Designing an antibody against taipoxin beta chain 1

The target is the neutral phospholipase A2 homolog taipoxin beta chain 1: NLVQFGKMIECAIRNRRPALDFMNYGCYCGKGGSGTPVDDLDRCCQVHDECYAEAEKHGCYPSLTTYTWECRQVGPYCNSKTQCEVFVCACDFAAAKCFAQEDYNPAHSNINTGERCK

The starting antibody Fv, with its heavy (H:) and light (L:) chains each numbered sequentially, is: VH: EVQLVQSGAEVKKPGASVKVSCKASGYTLTKYPIHWVRQAPGQGLEWIGYIYARLDFTTYRRKFQGRVTMTADTSTSTVYMELSSLRSEDTAVYYCARWNISYGLYTNEYWGQGTLVTVSS VL: DVQVTQSPSSLSASVGDRVTITCRSSQSLQDKNGKNLLSWYLHKPGKAPQLLIYEASNRASGVPDRFSGSGSGTDFTLTISSLQPEDFATYYCQQNYDFPLTFGQGTKVEIK

Predicted structure:
């Protein structure tokens, strides 16, 4: 679920930044998404949005799916069993790993999506 | 047309490793997970694990954990399954498949032709 | 792990016979959407497995209508209404509910 996603992000980035900072970033991080991603972090979110859309086509409810995972020393680890839990956990894992690799640009937080995300 | 084409038969000694390839054509490899299934002589079908190249994500059946590694090369549209520390009971036909049974919705399912791996002393 | 067990392990039948194979799961295979995540496969030596039925009762593309699936929860049935010469094969049920994904032990359908 989205609470678990936030905790997984913080695990992957070693708690260097609160997960809340990703809730309204660029064109794709947070609510909805359109246009060209403003940076590589935003592109991580675009891929994550597409992953959730794919899960929905397969009858999953990604924002509501409670999966099993743990924060290991090397990073987050998915240990879920059901098809939807495994898929949704994999979506969140890939995004959290992507976030850990990309720079956060404060100028891209809370941008005017109506103007910049066409 | 979607096709999965596997590498040819292998003969190995106990303790060796084998790496079986599965080349996908007719679709973008990263769009769907690839599963691996085997059948030992006189036995039923056994799921080994899967790889989802788009997410760099793998999951393996516990009995193979530590001996199996699945990788993907998206530039050649090929997945690989490597099984190490081979034993005689690993003698089987190994299949790759783009599986339809994931996530409760039907999609078309495609299988490779199978690769016989024989482990003999 | 979820276990699925088929019955019978083998059977002999003639062309035109009605054949019934059962599959029992150690736990319910019904997901939150009410779908029963059980598949049936046909497997002949030297060929890849062929999907016949998905989600307990839906025929895969190109599968003849003599094949039907039924059941829910833990008990499932594959029925071949009138056996044809090409139907002599081994049949597997396979659960898609929990990882690891697991197959039944198989049911060999032989010519009488």
């Amino acid at each position: 679920n989205l609470v678990q996603f936030g905790k997984m992000i913080e695990c992957a980035i070693r708690n260097r930044r609160p997960a809340l900072d990703f809730m309204n970033y660029g064109c794709y991080c947070g609510k909805g998404g359109s246009g060209t991603p403003v940076d590589d972090l935003d592109r991580c979110c675009q891929v994550h949005d597409e992953c959730y859309a794919e899960a929905e086509k397969h009858g999953c409810y990604p924002s509501l799916t409670t999966y099993t995972w743990e924060c290991r020393q090397v990073g987050p680890y998915c240990n879920s069993k059901t098809q939807c839990e495994v898929f949704v956990c994999a979506c969140d894992f890939a995004a959290a790993k992507c976030f850990a690799q990309e720079d956060y640009n404060p100028a891209h937080s809370n941008i005017n999506t109506g103007e910049r995300c066409k | 047309e979607v096709q999965l084409v596997q590498s040819g038969a292998e003969v190995k000694k106990p303790g060796a490793s084998v790496k079986v390839s599965c080349k996908a054509s007719g679709y973008t490899l990263t769009k769907y997970p690839i599963h691996w299934v085997r059948q030992a002589p006189g036995q039923g079908l056994e799921w080994i694990g899967y790889i989802y190249a788009r997410l760099d994500f793998t999951t393996y059946r516990r009995k193979f954990q530590g001996r199996v590694t699945m990788t993907a090369d998206t530039s050649t549209s090929t997945v690989y399954m490597e099984l190490s520390s081979l034993r005689s009971e690993d003698t089987a036909v190994y299949y790759c498949a783009r599986w339809n049974i994931s996530y409760g919705l039907y999609t078309n399912e495609y299988w490779g032709q199978g690769t016989l791996v024989t482990v003999s002393s | 792990d979820v276990q699925v067990t088929q019955s019978p392990s083998s059977l002999s039948a003639s062309v035109g016979d009605r054949v019934t194979i059962t599959c029992r799961s150690s736990q319910s295979l019904q997901d939150k959407n009410g779908k029963n995540l059980l598949s049936w496969y046909l497997h002949k030596p030297g060929k890849a497995p062929q999907l016949l039925i998905y989600e307990a009762s839906n025929r895969a593309s190109g599968v003849p209508d003599r094949f039907s699936g039924s059941g829910s929860g833990t008990d499932f049935t594959l029925t071949i209404s009138s056996l044809q010469p090409e139907d002599f094969a081994t049949y597997y049920c396979q659960q898609n509910y929990d990882f690891p994904l697991t197959f039944g032990q198989g049911t060999k359908v032989e010519i009488k």

All structures and binding effects described here are computed predictions, and none has been measured.

The first variant makes two replacements, S to N at position H:102 and N to L at position L:96. The serine only grazes the target's histidine H58 (target residues carry no prefix), while L:N96 hydrogen bonds to Q83 through its backbone. The pair is predicted to be neutral, so the starting design remains the incumbent. H:N102 rests against H58 and bonds to its backbone, and the leucine keeps the bond to Q83. Elsewhere, the salt bridge from H:R54 to E50 disappears, so gains and losses may cancel.

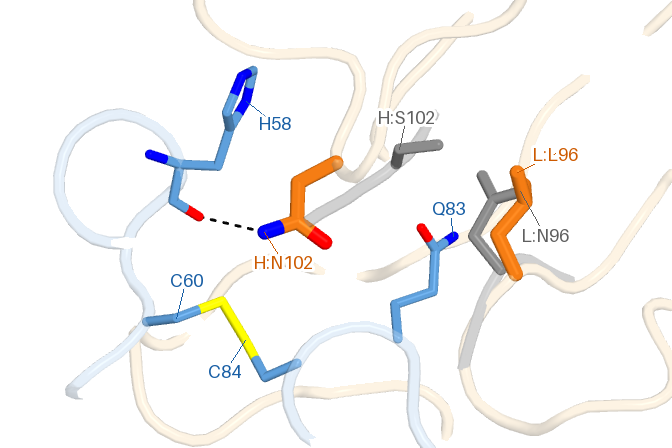
S to N at H:102 and N to L at L:96 beside H58, C60, Q83 and C84, with old side chains in gray, new ones in orange and target residues in blue. Dashes in these pictures mark polar contacts in a single prediction; the text goes by what most predictions agree on, which may be fewer bonds.

Next come K to D at position H:31, L to S at H:55 and I to N at H:101. The lysine has no lasting contact and the isoleucine just brushes Q83, whereas the leucine sits against C51, A90 and A94. This combination is predicted to be strongly deleterious, and the antibody can no longer be placed reliably on the target. A small polar serine probably covers the leucine's nonpolar patch poorly, though the other replacements may share the blame.

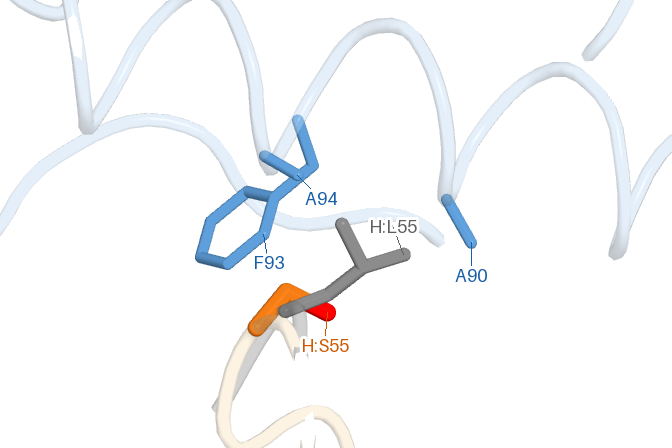
L to S at H:55 near A90, F93 and A94, with the old binder laid onto the new pose.

The third variant pairs L to T at position H:105, in CDR-H3, with D to Y at position L:98, in CDR-L3. The leucine lies against H58 and the aspartate against K81. The predicted effect is strongly beneficial, and both replacements enter the new incumbent. The threonine makes no persistent contact, but L:Y98 settles onto T82, as does its neighbor L:Y97. A broad aromatic ring may fit this target loop better than a short carboxylate, although this variant alone cannot divide the credit.

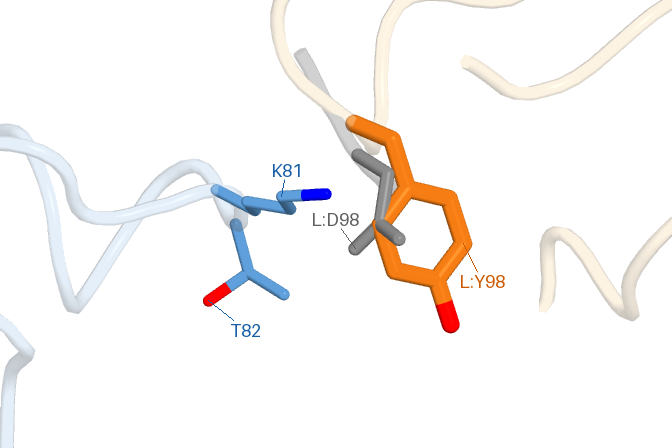
D to Y at L:98, with target residues K81 and T82.

A single replacement follows, T to Y at position H:105, where the threonine has no regular partner. It is predicted to be deleterious. The tyrosine bonds to the backbones of H58 and G59 and leans on H58, C60 and Q83. However, H:Y103 loses H58, L:N96 loses its bond to Q83, and H:R62 comes near the similarly positive K81. The large ring seems to win its contacts at the expense of existing ones.

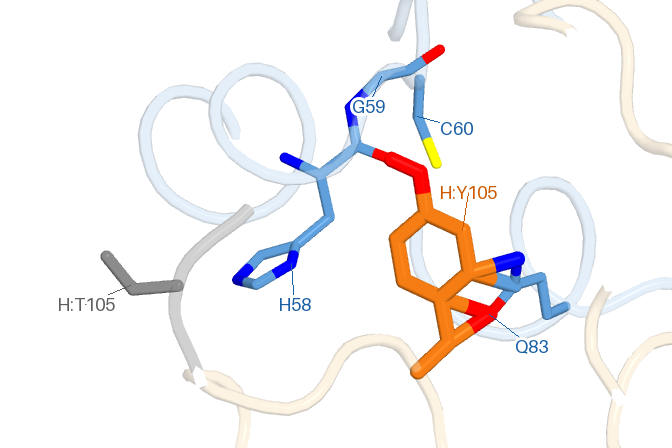
T to Y at H:105 among H58, G59, C60 and Q83, with the old binder superimposed on the new pose.

Another variant combines R to N at position H:54, I to N at H:101 and Y to E at L:98. In the incumbent, the arginine forms a salt bridge with E50, the isoleucine has no stable contact, and the tyrosine covers T82. Together they are predicted to be deleterious. H:N101 gains a hydrogen bond to H58, but H:N54 merely skims V47, and L:E98 lies against K81 instead of T82. L:Y97 also lets go of T82 and Q83, so a loosened CDR-L3 is one plausible cause.

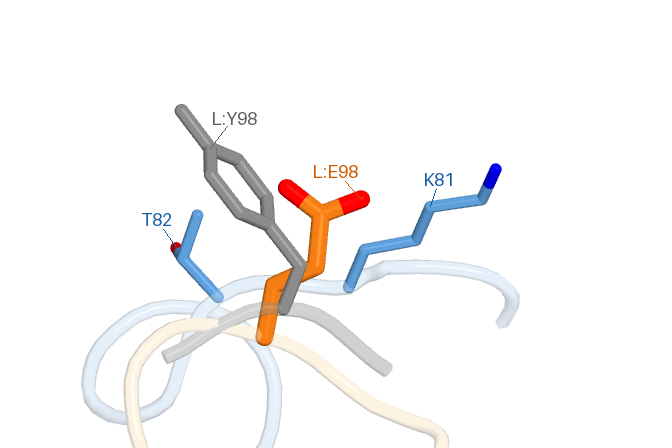
Y to E at L:98, next to K81 and T82.

The sixth variant tries D to G at position H:56, I to P at H:101 and N to G at H:108. Only the aspartate engages the target consistently, through a salt bridge with K97. The set is predicted to be strongly deleterious, with no dependable bound arrangement. Losing the charge pair could matter, as could reshaping the loops with flexible glycines and a rigid proline.

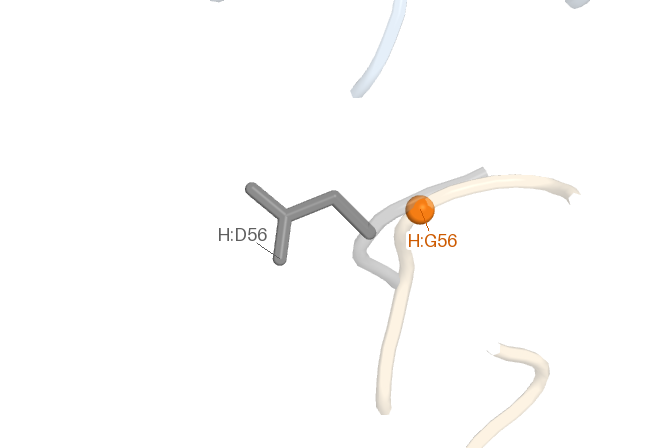
D to G at H:56, with the old binder laid onto the new pose and no target residue near enough to draw.

In CDR-L1, N to K at position L:33 replaces a side chain that hydrogen bonds to the backbone of G59. Here the prediction is neutral, and the incumbent stays. The lysine still touches G59, though without the bond, while H:I101 gains a backbone bond to Q83. The asparagine's bond appears either modest in value or readily compensated.

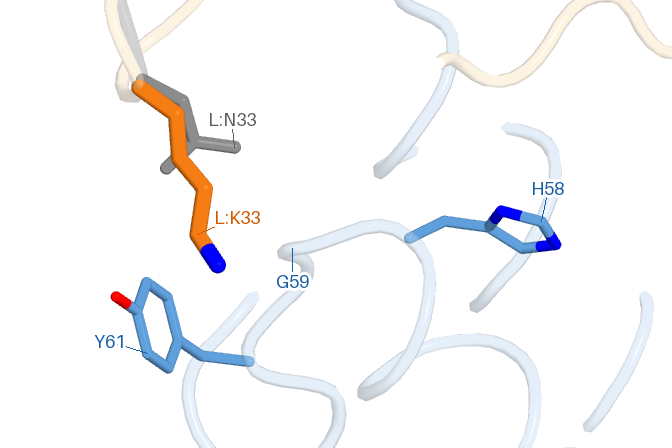
N to K at L:33, with H58, G59 and Y61.

Y to D at position L:98 then swaps the ring lying on T82 for the original aspartate, leaving H:T105 in place. This reversal is predicted to be strongly deleterious. The aspartate returns to K81, and both L:Y97 and L:F99 lose T82. That points to the tyrosine as the main source of the earlier gain, perhaps because it helps seat the surrounding loop. An acid beside the target's lysine looks attractive, but no salt bridge is modelled there.

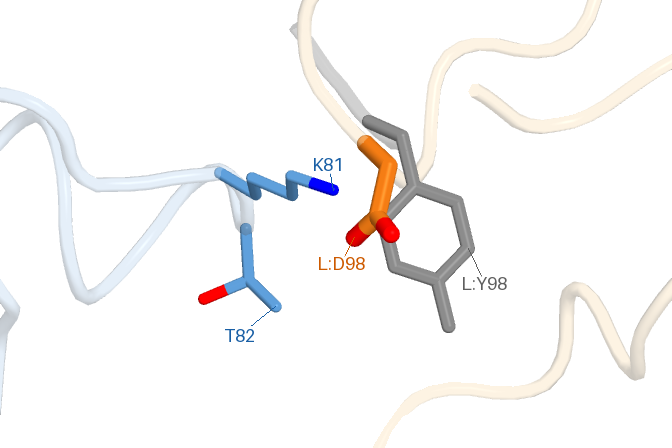
Y to D at L:98, beside K81 and T82.

One residue along comes F to S at position L:99. The phenylalanine touches K81, T82, Q83 and V86, and its backbone bonds to that of K81. Serine is predicted to be slightly beneficial and joins the incumbent. The backbone bond survives without the ring, L:Y98 gains a backbone bond to Q83 as L:N96 loses one, and L:L101 now reaches Q83. A smaller side chain may give its neighbors room to settle.

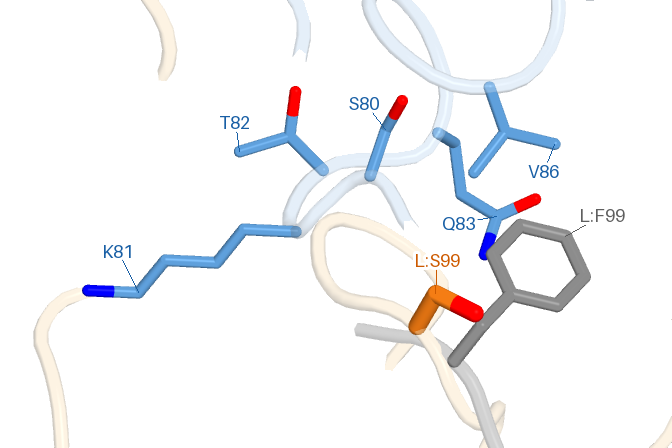
F to S at L:99, with S80, K81, T82, Q83 and V86.

The tenth variant brings R to H at position H:54, Y to N at L:97 and S to Q at L:99. The arginine pairs with E50, the tyrosine contacts T82 and the backbone of Q83, and the serine holds the backbone bond to K81. The result is predicted to be strongly deleterious. Both backbone bonds persist and the glutamine reaches Q83 and V86, but the histidine hardly meets E50 and the antibody shifts. H:L55 leaves A90 and A94, and H:D56 parts from K97. This disruption of CDR-H2 probably outweighs the local gains, though no one replacement can be singled out.

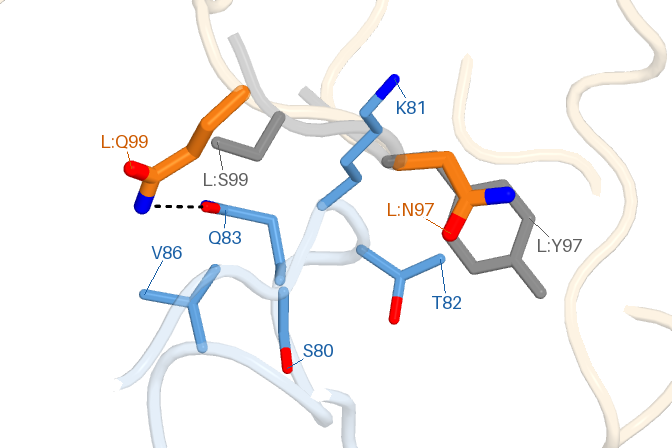
S to Q at L:99 and Y to N at L:97, near K81, T82, Q83 and V86.

Within CDR-H3, the next variant makes I to Y at position H:101, S to Y at H:102 and T to L at H:105. The isoleucine rests on H58, the serine grazes it, and the threonine has no settled contact. These replacements are predicted to be deleterious. H:Y101 reaches E54 and bonds to K57, H:L105 meets H58, Q83 and F87, and H:Y102 finds no steady partner. Meanwhile H:Y103 loses H58 and G59, and H:F57 loses V86, suggesting that the added bulk disturbs the existing fit.

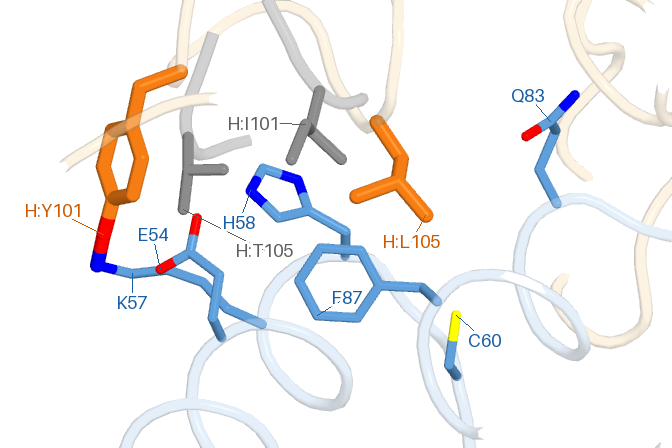
I to Y at H:101 and T to L at H:105 near E54, K57, H58, Q83 and F87, with the old binder overlaid on the new pose.

R to K at position H:54, I to G at H:101 and Y to F at L:97 are tried together. The old residues supply, respectively, the E50 salt bridge, a contact with H58, and a contact with T82 plus a backbone bond to Q83. Predicted to be slightly beneficial, this variant becomes the incumbent. The lysine only brushes V47 and E50, the glycine scarcely reaches H58, and the phenylalanine keeps just the backbone bond. The contacts do not explain the gain, but the E50 salt bridge appears dispensable in this setting.

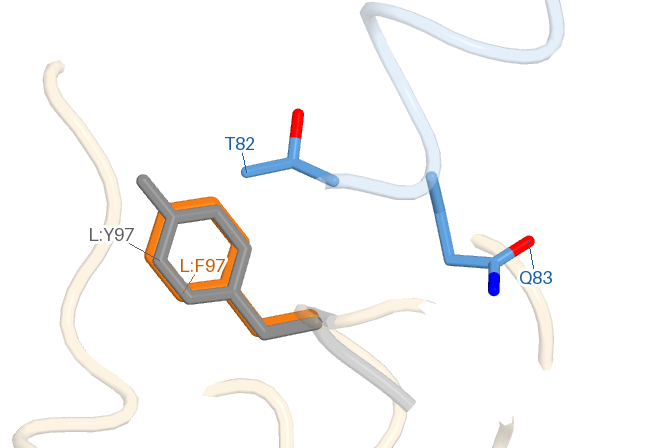
Y to F at L:97, with T82 and Q83.

The thirteenth variant has W to K at position H:99 and Y to F at H:106. The tryptophan makes no sustained contact, while the tyrosine leans on Q83. The change is predicted to be neutral and is not kept. The lysine reaches H58, and the phenylalanine nestles among H58, C60, Q83, C84 and F87. The cost of partly burying a charge might offset this wider contact, though the two effects cannot be separated.

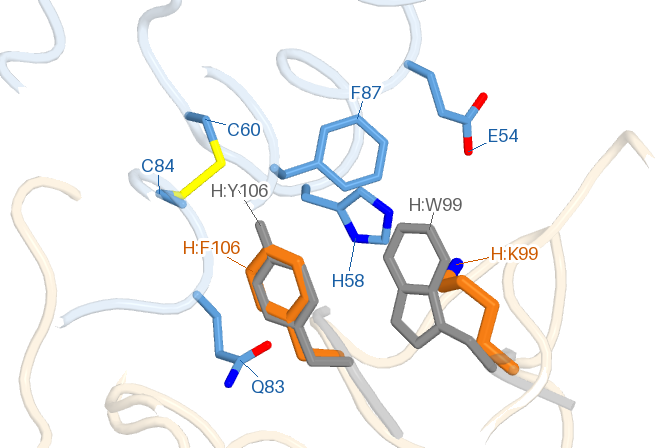
Y to F at H:106 and W to K at H:99, among E54, H58, C60, Q83, C84 and F87.

In CDR-H2, F to E at position H:57 replaces a ring that lies against C78, V86, A90 and F93. On its own, it is predicted to be strongly deleterious, and no trustworthy docking emerges. The likely reason is that these nonpolar residues offer a carboxylate nothing in return for the water it must shed.

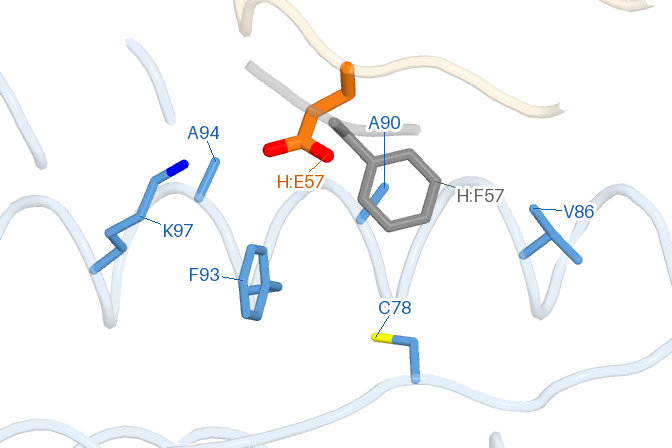
F to E at H:57, with C78, V86, A90, F93, A94 and K97.

S to F at position L:99 puts the original ring back where serine makes only its backbone bond to K81. The return is predicted to be deleterious. Phenylalanine again touches K81, Q83 and V86, but L:Y98 and L:L101 lose their hold on Q83, and H:Y52 leaves F87. This largely mirrors the earlier swap and supports the idea that a small residue here helps its neighbors.

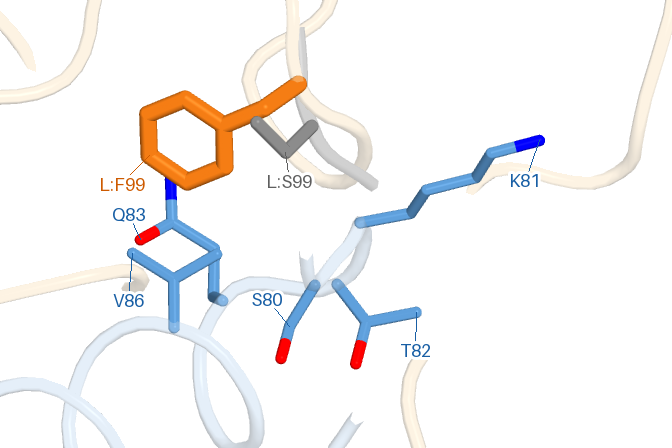
S to F at L:99, beside S80, K81, T82, Q83 and V86.

Y to D at position L:98 is now tested on the current incumbent, where the tyrosine contacts K81 and T82 and makes a backbone bond to Q83. Once more it is predicted to be strongly deleterious, and this time the antibody's placement becomes uncertain. The intervening replacements have apparently not relieved the dependence on this ring.

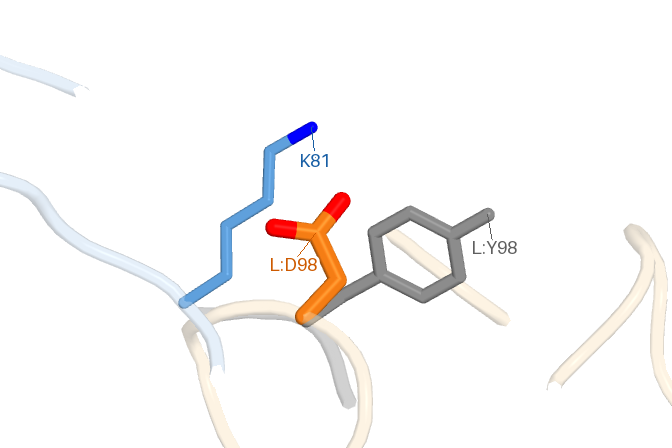
Y to D at L:98 near K81, with the old binder superimposed on the new pose.

Another variant joins F to M at position H:57, N to Y at L:33 and Y to N at L:98. The phenylalanine covers the nonpolar patch around A90, the asparagine bonds to Y61 and the G59 backbone, and the tyrosine engages K81 through Q83. The trio is predicted to be strongly deleterious and yields no reliable complex. Removing both interface rings is a plausible cause, but whether methionine alone would be tolerated remains open.

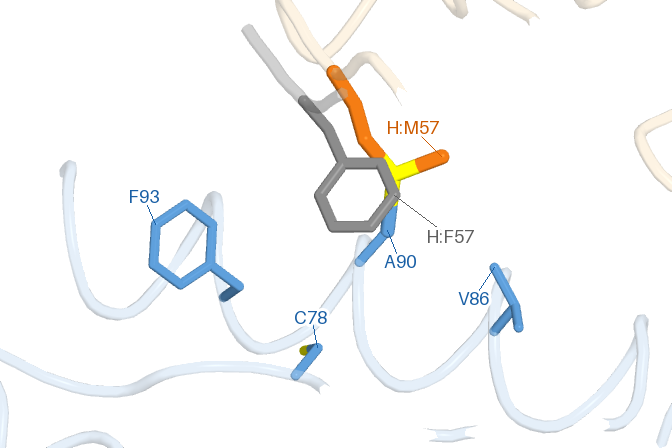
F to M at H:57, with C78, V86, A90 and F93.

The eighteenth variant makes W to L at position H:99, T to L at H:105 and F to Y at L:97. The tryptophan has no regular partner, the threonine skims H58, and the phenylalanine shares a backbone bond with Q83. The outcome is predicted to be neutral, leaving the incumbent unchanged. H:L99 remains unengaged, H:L105 rests on H58 and bonds to it through the backbone, and L:Y97 regains T82. Why these added contacts bring no clear gain is not evident.

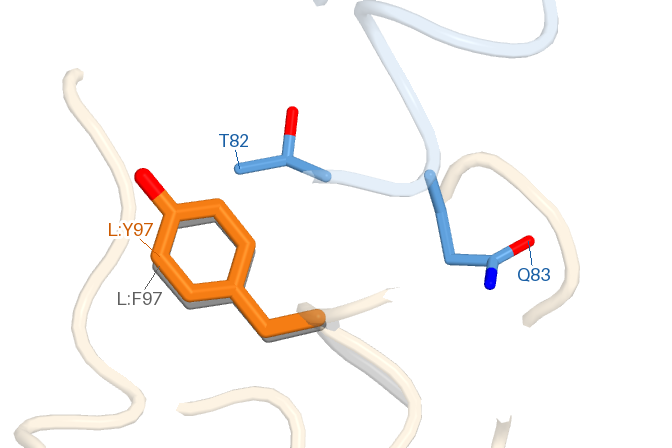
F to Y at L:97, next to T82 and Q83.

The best design overall is the twelfth variant, which differs from the start in carrying H:K54, H:G101, H:T105, L:F97, L:Y98 and L:S99. Together these replacements are predicted to be strongly beneficial, and the interface is modelled with confidence.

Its sequence is: VH: EVQLVQSGAEVKKPGASVKVSCKASGYTLTKYPIHWVRQAPGQGLEWIGYIYAKLDFTTYRRKFQGRVTMTADTSTSTVYMELSSLRSEDTAVYYCARWNGSYGTYTNEYWGQGTLVTVSS VL: DVQVTQSPSSLSASVGDRVTITCRSSQSLQDKNGKNLLSWYLHKPGKAPQLLIYEASNRASGVPDRFSGSGSGTDFTLTISSLQPEDFATYYCQQNFYSPLTFGQGTKVEIK

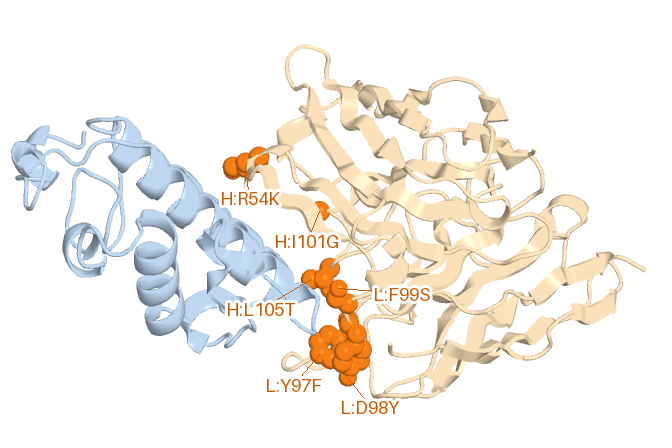
The whole final complex, with the target in pale blue, the binder in pale orange and side chains that differ from the start as orange spheres.

The predictions favor a binder that holds this target in two main places. In CDR-H2, they favor nonpolar side chains on the target's largely helical surface: phenylalanine at H:57 against C78, V86, A90 and F93, and leucine at H:55 against C51, A90 and A94. Alongside them, H:Y52 meets F87 and H:D56 pairs with K97. Of these positions, only H:57 was tested alone. In CDR-L3, the predictions favor tyrosine at L:98 over K81 and T82 and, more modestly, a small serine at L:99, with backbone hydrogen bonds tying the loop to K81 and Q83.

The clearest things to avoid are acidic side chains at H:57 and L:98. Extra bulk at L:99 and tyrosine at H:105 are also disfavored, while L:33 tolerates lysine and the E50 salt bridge seems optional. Added CDR-H3 contacts around H58 repeatedly bring no predicted benefit, so a new contact is best judged together with whatever it displaces.